# Designing a minibinder for Cmr5

The target is the type III-B CRISPR module-associated protein Cmr5 from Treponema.

Target sequence: MQNTQTIQQQRAAFALDQLSNLNHGKIDKELAQFIIGVPNMVLSNGIGQTFAFLLAKEKDKMGTVFTIMKTWLQKQMPENFGQSNKNSGDIEFLQWFNKIDQSDYLRAQHECLKLLEWLKRYARALCTD

Starting minibinder: QMLKSEEEMKEIAKNMTYDQLEMKYKHYQWMLDYAYENGDEDDEQSKEVKEKLKMHLKVFEKALEEKKN

Computed backbone of the complex, before any changes:
Amino acid sequence: MQNTQTIQQQRAAFALDQLSNLNHGKIDKELAQFIIGVPNMVLSNGIGQTFAFLLAKEKDKMGTVFTIMKTWLQKQMPENFGQSNKNSGDIEFLQWFNKIDQSDYLRAQHECLKLLEWLKRYARALCTD
Amino acid sequence: QMLKSEEEMKEIAKNMTYDQLEMKYKHYQWMLDYAYENGDEDDEQSKEVKEKLKMHLKVFEKALEEKKN
């Protein structure tokens, strides 16, 4: 099937699908507040450091945000972040932010911030408390 | 990239080419616009981010002007 959706429609659909598959479609307040704060982390610390912070949270429910954003970047920027049906390692993914050129780094940061608009909106909408 | 102090940004900008400065300036401007559109007005972290972005833009704006001449 040809992709006829706008990029914003694709971001919204992906964000809703990912969040709806968590905990039977319910987002607790702690996770929602965490998601709402991620854009400021990216703006303040940059996308590479934000991904590193998110990976350190992998044991907690907050680690899901790492996977959501990584998956999206791999779909949108496969030439930079490894395209395949197979998952690349999480450490390898982080290392690409240390190696890619500045323009691609900033494109990745921009795209993550655009996705985070929708993640934030849907986290609020799906929050059970 | 992490937002930095004014003195650190001045040193970084001094070592950039015009094209690098222009690319970064455009992205800092985009980030500031994003912060205004998507941030909570009463949140202290959002206020700090906006202030740092404005400072980064001023540093890079001056550096671009200096390299133009």

All structures and effects here are computed by comparing predicted interfaces, and none is measured.

## The N-terminal loop and the start of helix 2

The first mutant combines Q1S, M2F and K24L, and its predicted effect is positive. In the binder's N-terminal loop, S1 gives up a backbone hydrogen bond to target Y105, while F2 rests against target N45 as methionine did. On helix 2, L24 trades lysine's contact with target Q102 for L106, a natural hydrophobic partner. Binder Q20 gains a backbone hydrogen bond to Q102, and binder H27 reaches target Q109 and H110. No substitution can take sole credit, and all three carry forward as the parent.

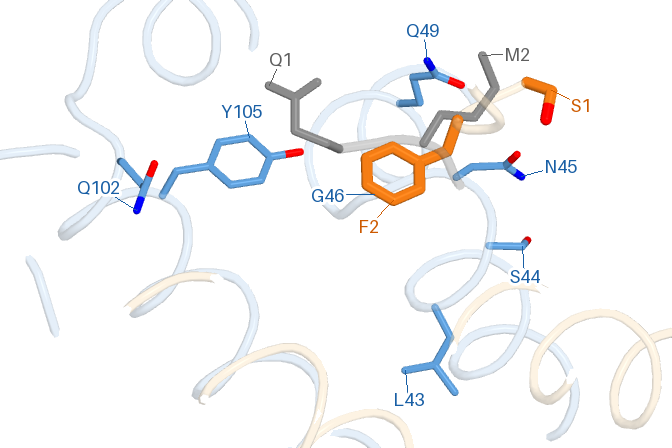
M2F and Q1S near target N45, Q49 and Y105, with old side chains gray, new ones orange and target residues blue. Each close-up shows one of several predicted models, with close polar atoms joined by dashes; the text follows the consensus of the predictions, so the two can differ.

Adding F2Y, Q20Y and L24F is expected to hurt. Y2 forms hydrogen bonds with target S44 and Q109, and F24 touches both Q102 and L106. However, Y20 loses the bond to Q102 and binder H27 slips off Q109, losses that may outweigh the gains.

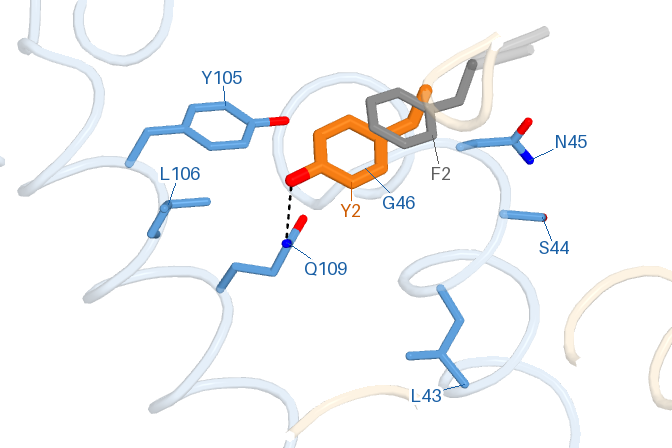
F2Y beside target S44, N45, G46 and Q109.

S1D, M23Y and L24F together are predicted to be strongly deleterious. The complex cannot be modelled reliably. F24 still allowed a pose in the previous mutant, so suspicion falls on the new N-terminal charge or on tyrosine crowding the spot where M23 meets target Q102, S103 and L106.

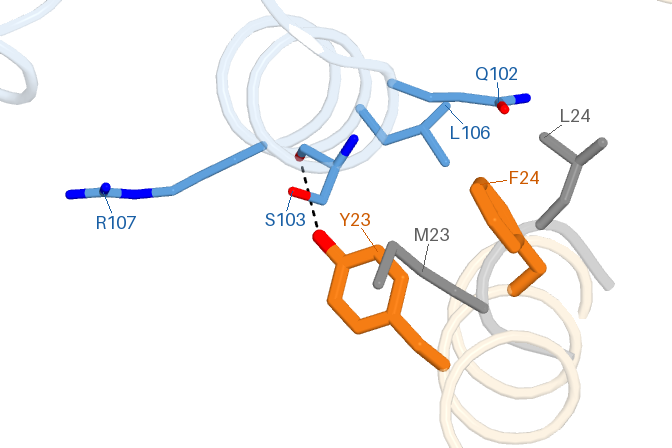
M23Y and L24F with target Q102, S103 and L106.

## The aromatic face of helix 2

The combination of Q20E, W30F and Y34F is predicted to be neutral. E20 keeps the backbone bond to target Q102, F30 still lies against H110, L113 and K114, and F34 still covers P39, L43, L113 and E117. Tyrosine's hydrogen bond to the L113 backbone disappears, suggesting that the ring matters more than the hydroxyl. Nearby, binder N38 gains a bond to target E117, while binder E37 comes close to that like charge.

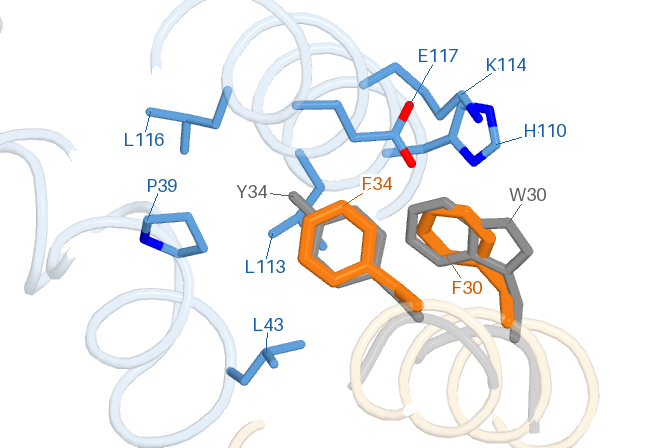
Y34F and W30F among target P39, L43, H110, L113, K114 and E117.

With F2I, L24M and Y34M, the predicted effect is strongly negative, and no dependable pose emerges. All three new side chains are hydrophobic, so oiliness alone seems insufficient. Methionine may be a poor replacement for the flat ring at 34, though the loop also loses a ring.

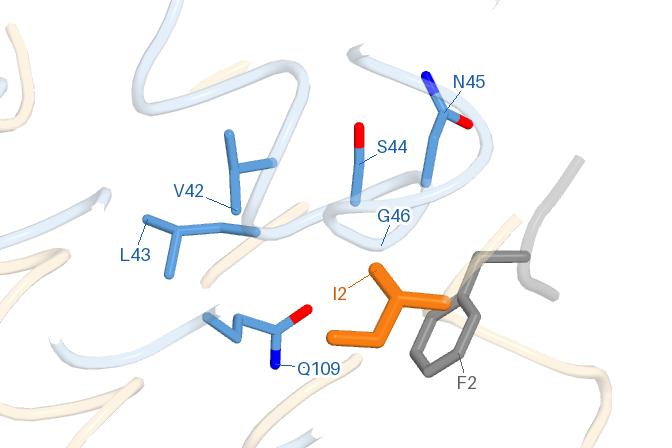
F2I laid onto the parent's pose, near target S44, N45 and Q109.

## The Q102 and L43 patches

Pairing M23E with V49I is expected to help. Binder E23 keeps methionine's packing against target S103 and L106 and adds hydrogen bonds to Q102 and S103, polar partners that suit a carboxylate. On helix 3, the slightly longer I49 reaches target N40 as well as L43. Binder L24 also picks up Q102, while M31 loses target L113. Either substitution could drive the gain, and this mutant becomes the parent.

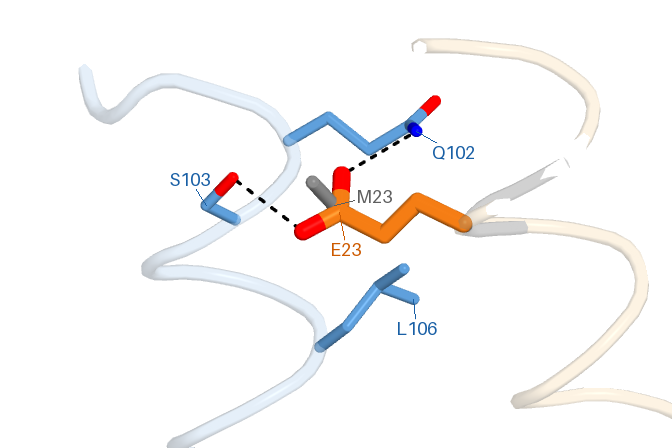
M23E beside target Q102, S103 and L106.

E23M, M31V and Y34Q are predicted to be highly deleterious, leaving the binder's placement uncertain. Reverting to M23 removes the new hydrogen bonds, but earlier parents docked with it. Likelier causes are the shorter valine at 31 and the polar glutamine at 34, both where the parent covers target L43.

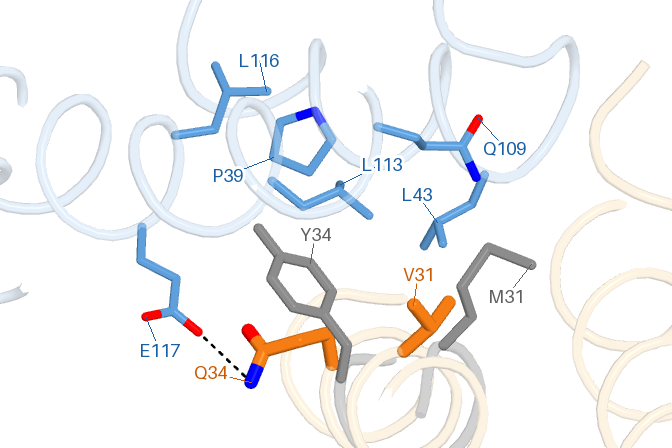
Y34Q and M31V near target P39, L43 and L113.

For F2G, L24I and I49V, the predicted effect is neutral. The parent's F2 lies against target N45, G46, Y105 and Q109, whereas glycine only grazes this area. I24 keeps target L106 but loses Q102, V49 keeps L43 but loses N40, and binder M31 regains L113. The contacts do not explain why so much lost packing costs so little.

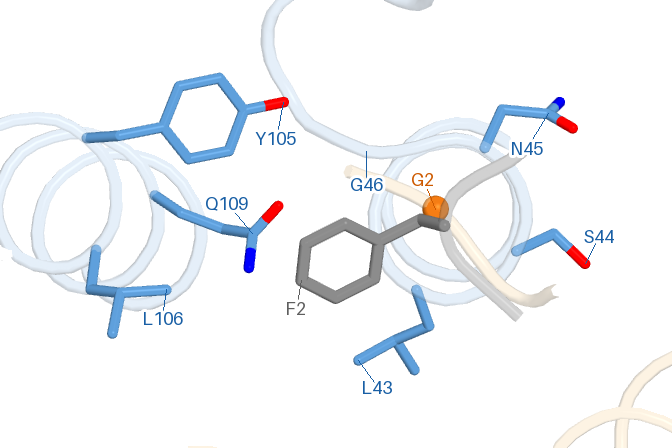
F2G near target N45, G46, Y105 and Q109.

## Around the far end of helix 2

The mutant carrying F2H, Y34E and A35L is expected to hurt badly. It has no credible docked arrangement. Glutamate at 34 would put a charge against hydrophobic target residues and close to the acidic E117. Leucine could also crowd target L43, which A35 only brushes, and the histidine's part is unknown.

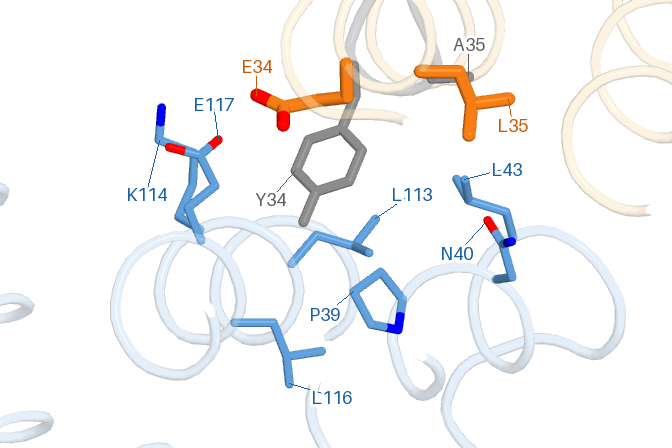
Y34E and A35L laid onto the parent's pose, near target P39, L43, L113 and E117.

Q20E with G39N is predicted to be neutral. The hydrogen bond from position 20 to target Q102 survives, as is plausible for a backbone interaction and a similarly shaped side chain. Binder position 39, in a loop, has no lasting contact with the target as either residue.

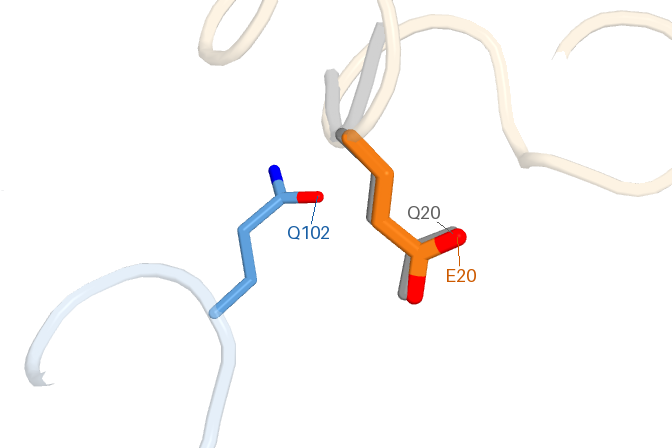
Q20E beside target Q102.

Substituting S1P, E23G and Y34H has a large negative predicted effect, with no trustworthy model of the complex. Glycine removes the side chain that bonds to target Q102 and S103, and it tends to destabilize helices. Histidine keeps a ring at 34, but a smaller, more polar one. Neither can be separated from the proline at the terminus.

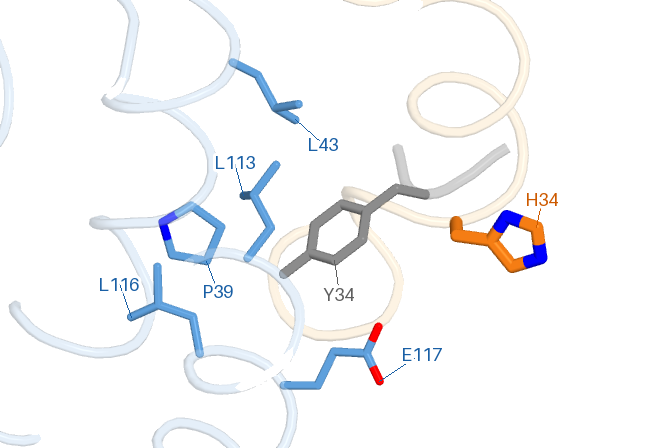
Y34H laid onto the parent's pose, near target P39, L43, L113 and E117.

L3K, E23M and Y34R are likewise predicted to be strongly deleterious, and the binding mode is unresolved. Arginine might in principle pair with target E117, but it replaces a ring that covers P39, L43 and L113. Lysine brings another charge to where binder L3 meets target L43, so both may mismatch this hydrophobic surface.

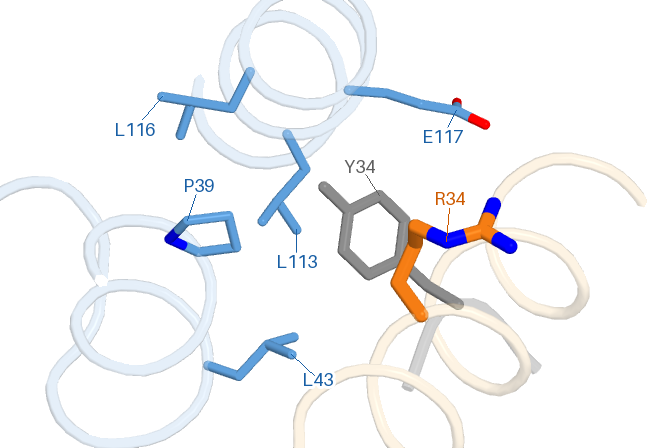
Y34R among target P39, L43, L113 and E117.

## Helix 3 and the edges of the interface

N15K and Q45E are expected to make little difference. Binder position 15, on helix 1, stays clear of the target. Binder Q45 leans on target N40, and glutamate keeps only a glancing contact, while binder L24 loses Q102. These contacts appear to be minor.

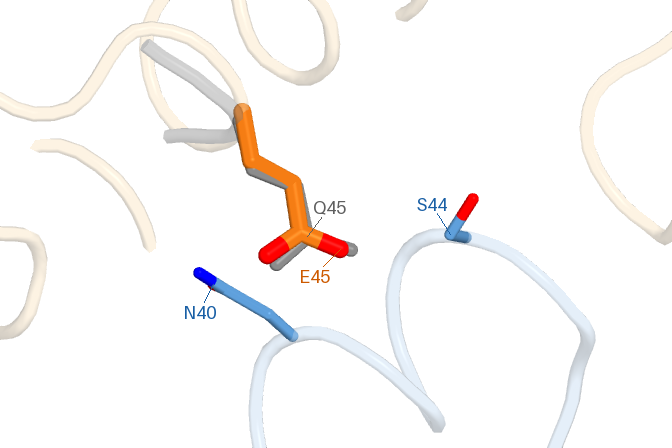
Q45E near target N40 and S44.

Combining Q20E, W30F and Q45E gives a neutral predicted effect. E20 retains its backbone bond to target Q102, and E45 here stays against N40. F30 again meets the same target residues as tryptophan, H110, L113 and K114, so the smaller ring seems sufficient.

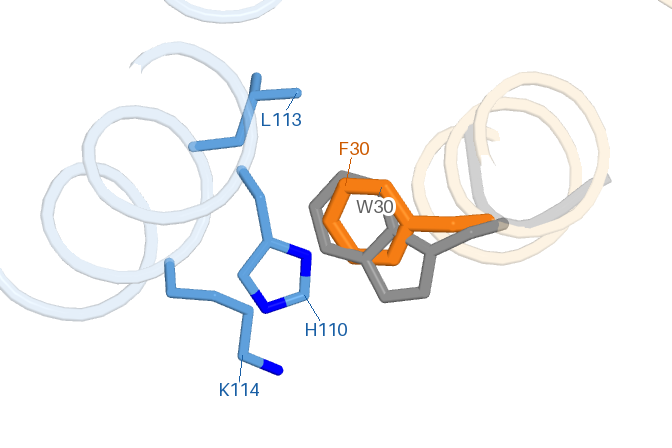
W30F against target H110, L113 and K114.

## The contacts around Q109 and N40

F2I together with H27L is expected to hurt severely, and the binder finds no convincing position. The parent's H27 lies against target L106, Q109 and H110 and hydrogen-bonds to Q109, a bond that leucine's side chain cannot make. Since the loop tolerated G2 in another mutant, losing H27 is a plausible cause. Still, both mutants containing the branched I2 fare poorly, so it may share the blame.

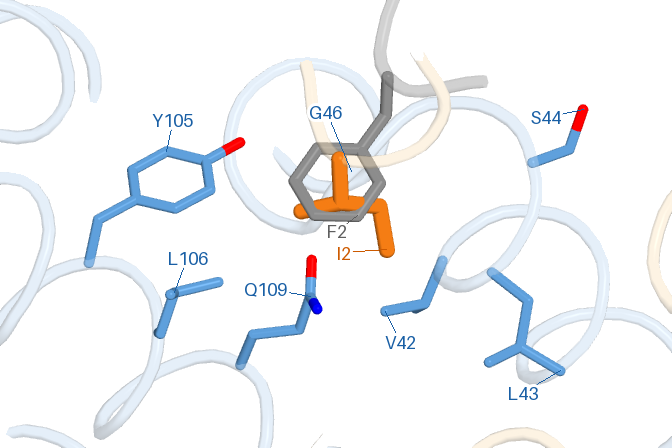
F2I near target L43, S44, Y105 and Q109.

The trio S1Q, S46T and E61K is predicted to be neutral. Threonine preserves the hydroxyl of binder S46 and the hydrogen bond to target N40. S1 only skims the target, Q1 makes no stable contact, and binder position 61 makes none before or after.

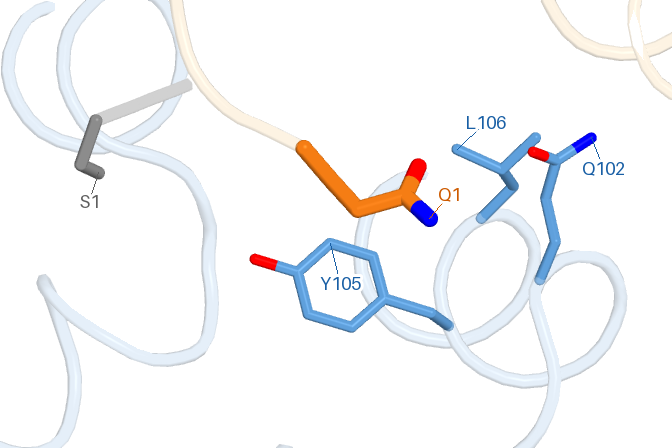
S1Q with the old binder laid onto the new pose, near target Q102, Y105 and L106.

For L3A and H27D, the predicted effect is strongly negative, with no reliable pose to inspect. Alanine shortens the side chain that meets target L43 and S44. Aspartate replaces the ring at 27 with a short, charged group beside target L106. This again points to H27, without isolating it.

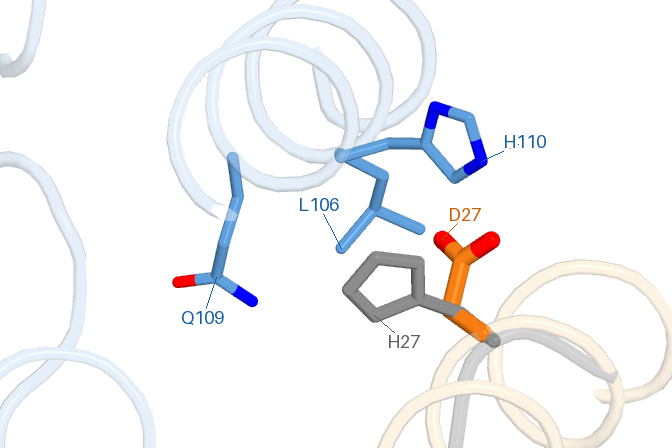
H27D laid onto the parent's pose, beside target L106, Q109 and H110.

## Side chains surrounding L43

L3V plus I49V is expected to leave binding about the same. V3 loses leucine's packing on target L43 and S44 and its backbone bond to S44, and just brushes N45. V49 here touches both N40 and L43, and binder M31 regains target L113. Leucine at 3 therefore seems dispensable in this setting.

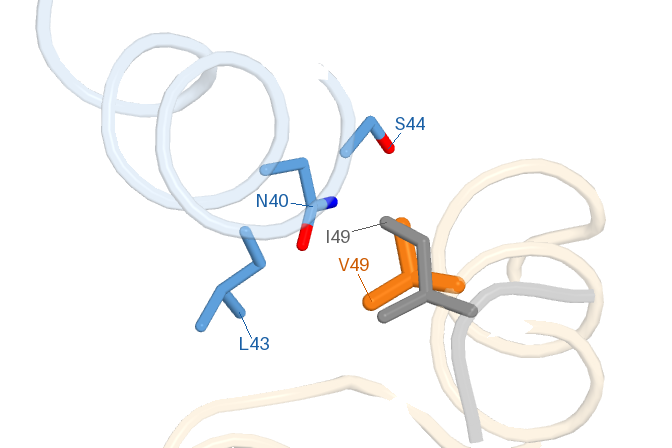
I49V beside target N40, L43 and S44.

E23K and M31F are predicted to be deleterious. Where M31 touches target L43, F31 spreads across L43, L106, Q109, H110 and L113, and binder H27 gains a bond to H110. But K23 loses glutamate's hold on target Q102 and S103, and binder Q20 and L24 also let go. Extra central packing apparently cannot repay the loss of this end of the helix, whether the charge reversal or the bulkier ring causes it.

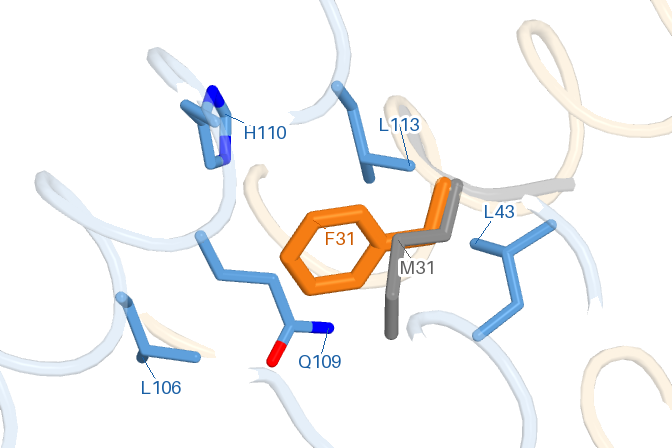
M31F among target L43, L106, Q109, H110 and L113.

## What Cmr5 asks of a binder

The best design carries Q1S, M2F, M23E, K24L and V49I. It is predicted to be far better than the start, with a confidently modelled interface.

Final sequence: SFLKSEEEMKEIAKNMTYDQLEELYKHYQWMLDYAYENGDEDDEQSKEIKEKLKMHLKVFEKALEEKKN

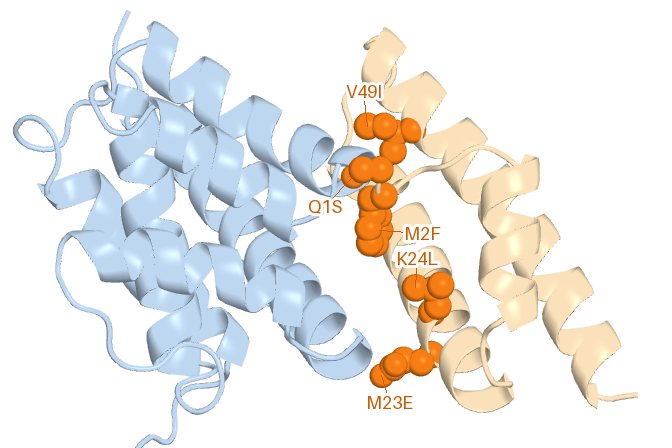
The final complex, with the target pale blue, the binder pale orange and the substituted side chains as orange spheres.

The predictions favor an interface carried by binder helix 2, with the caveat that every substitution was tested alongside others. At one end, they favor glutamate at 23 to bond with target Q102 and S103, glutamine or glutamate at 20, and leucine or isoleucine at 24 against L106. In the middle, they favor keeping H27 against target Q109 and H110, and M31 against L43. Further along, they favor aromatic rings: tryptophan or phenylalanine at 30, and tyrosine or phenylalanine at 34, over target P39, L43 and L113.

The flanks look more forgiving. Helix 3 accepts serine or threonine at 46 to bond with target N40, and isoleucine or valine at 49 against L43. The best loop has F2 and L3, although G2 and V3 each appear in neutral mutants.

The predictions argue most consistently against anything but tyrosine or phenylalanine at 34. They also caution against replacing H27, against lysine, glycine or tyrosine at 23, and against isoleucine at 2. Added bulk is not favored when it comes with the loss of the hydrogen bonds around target Q102.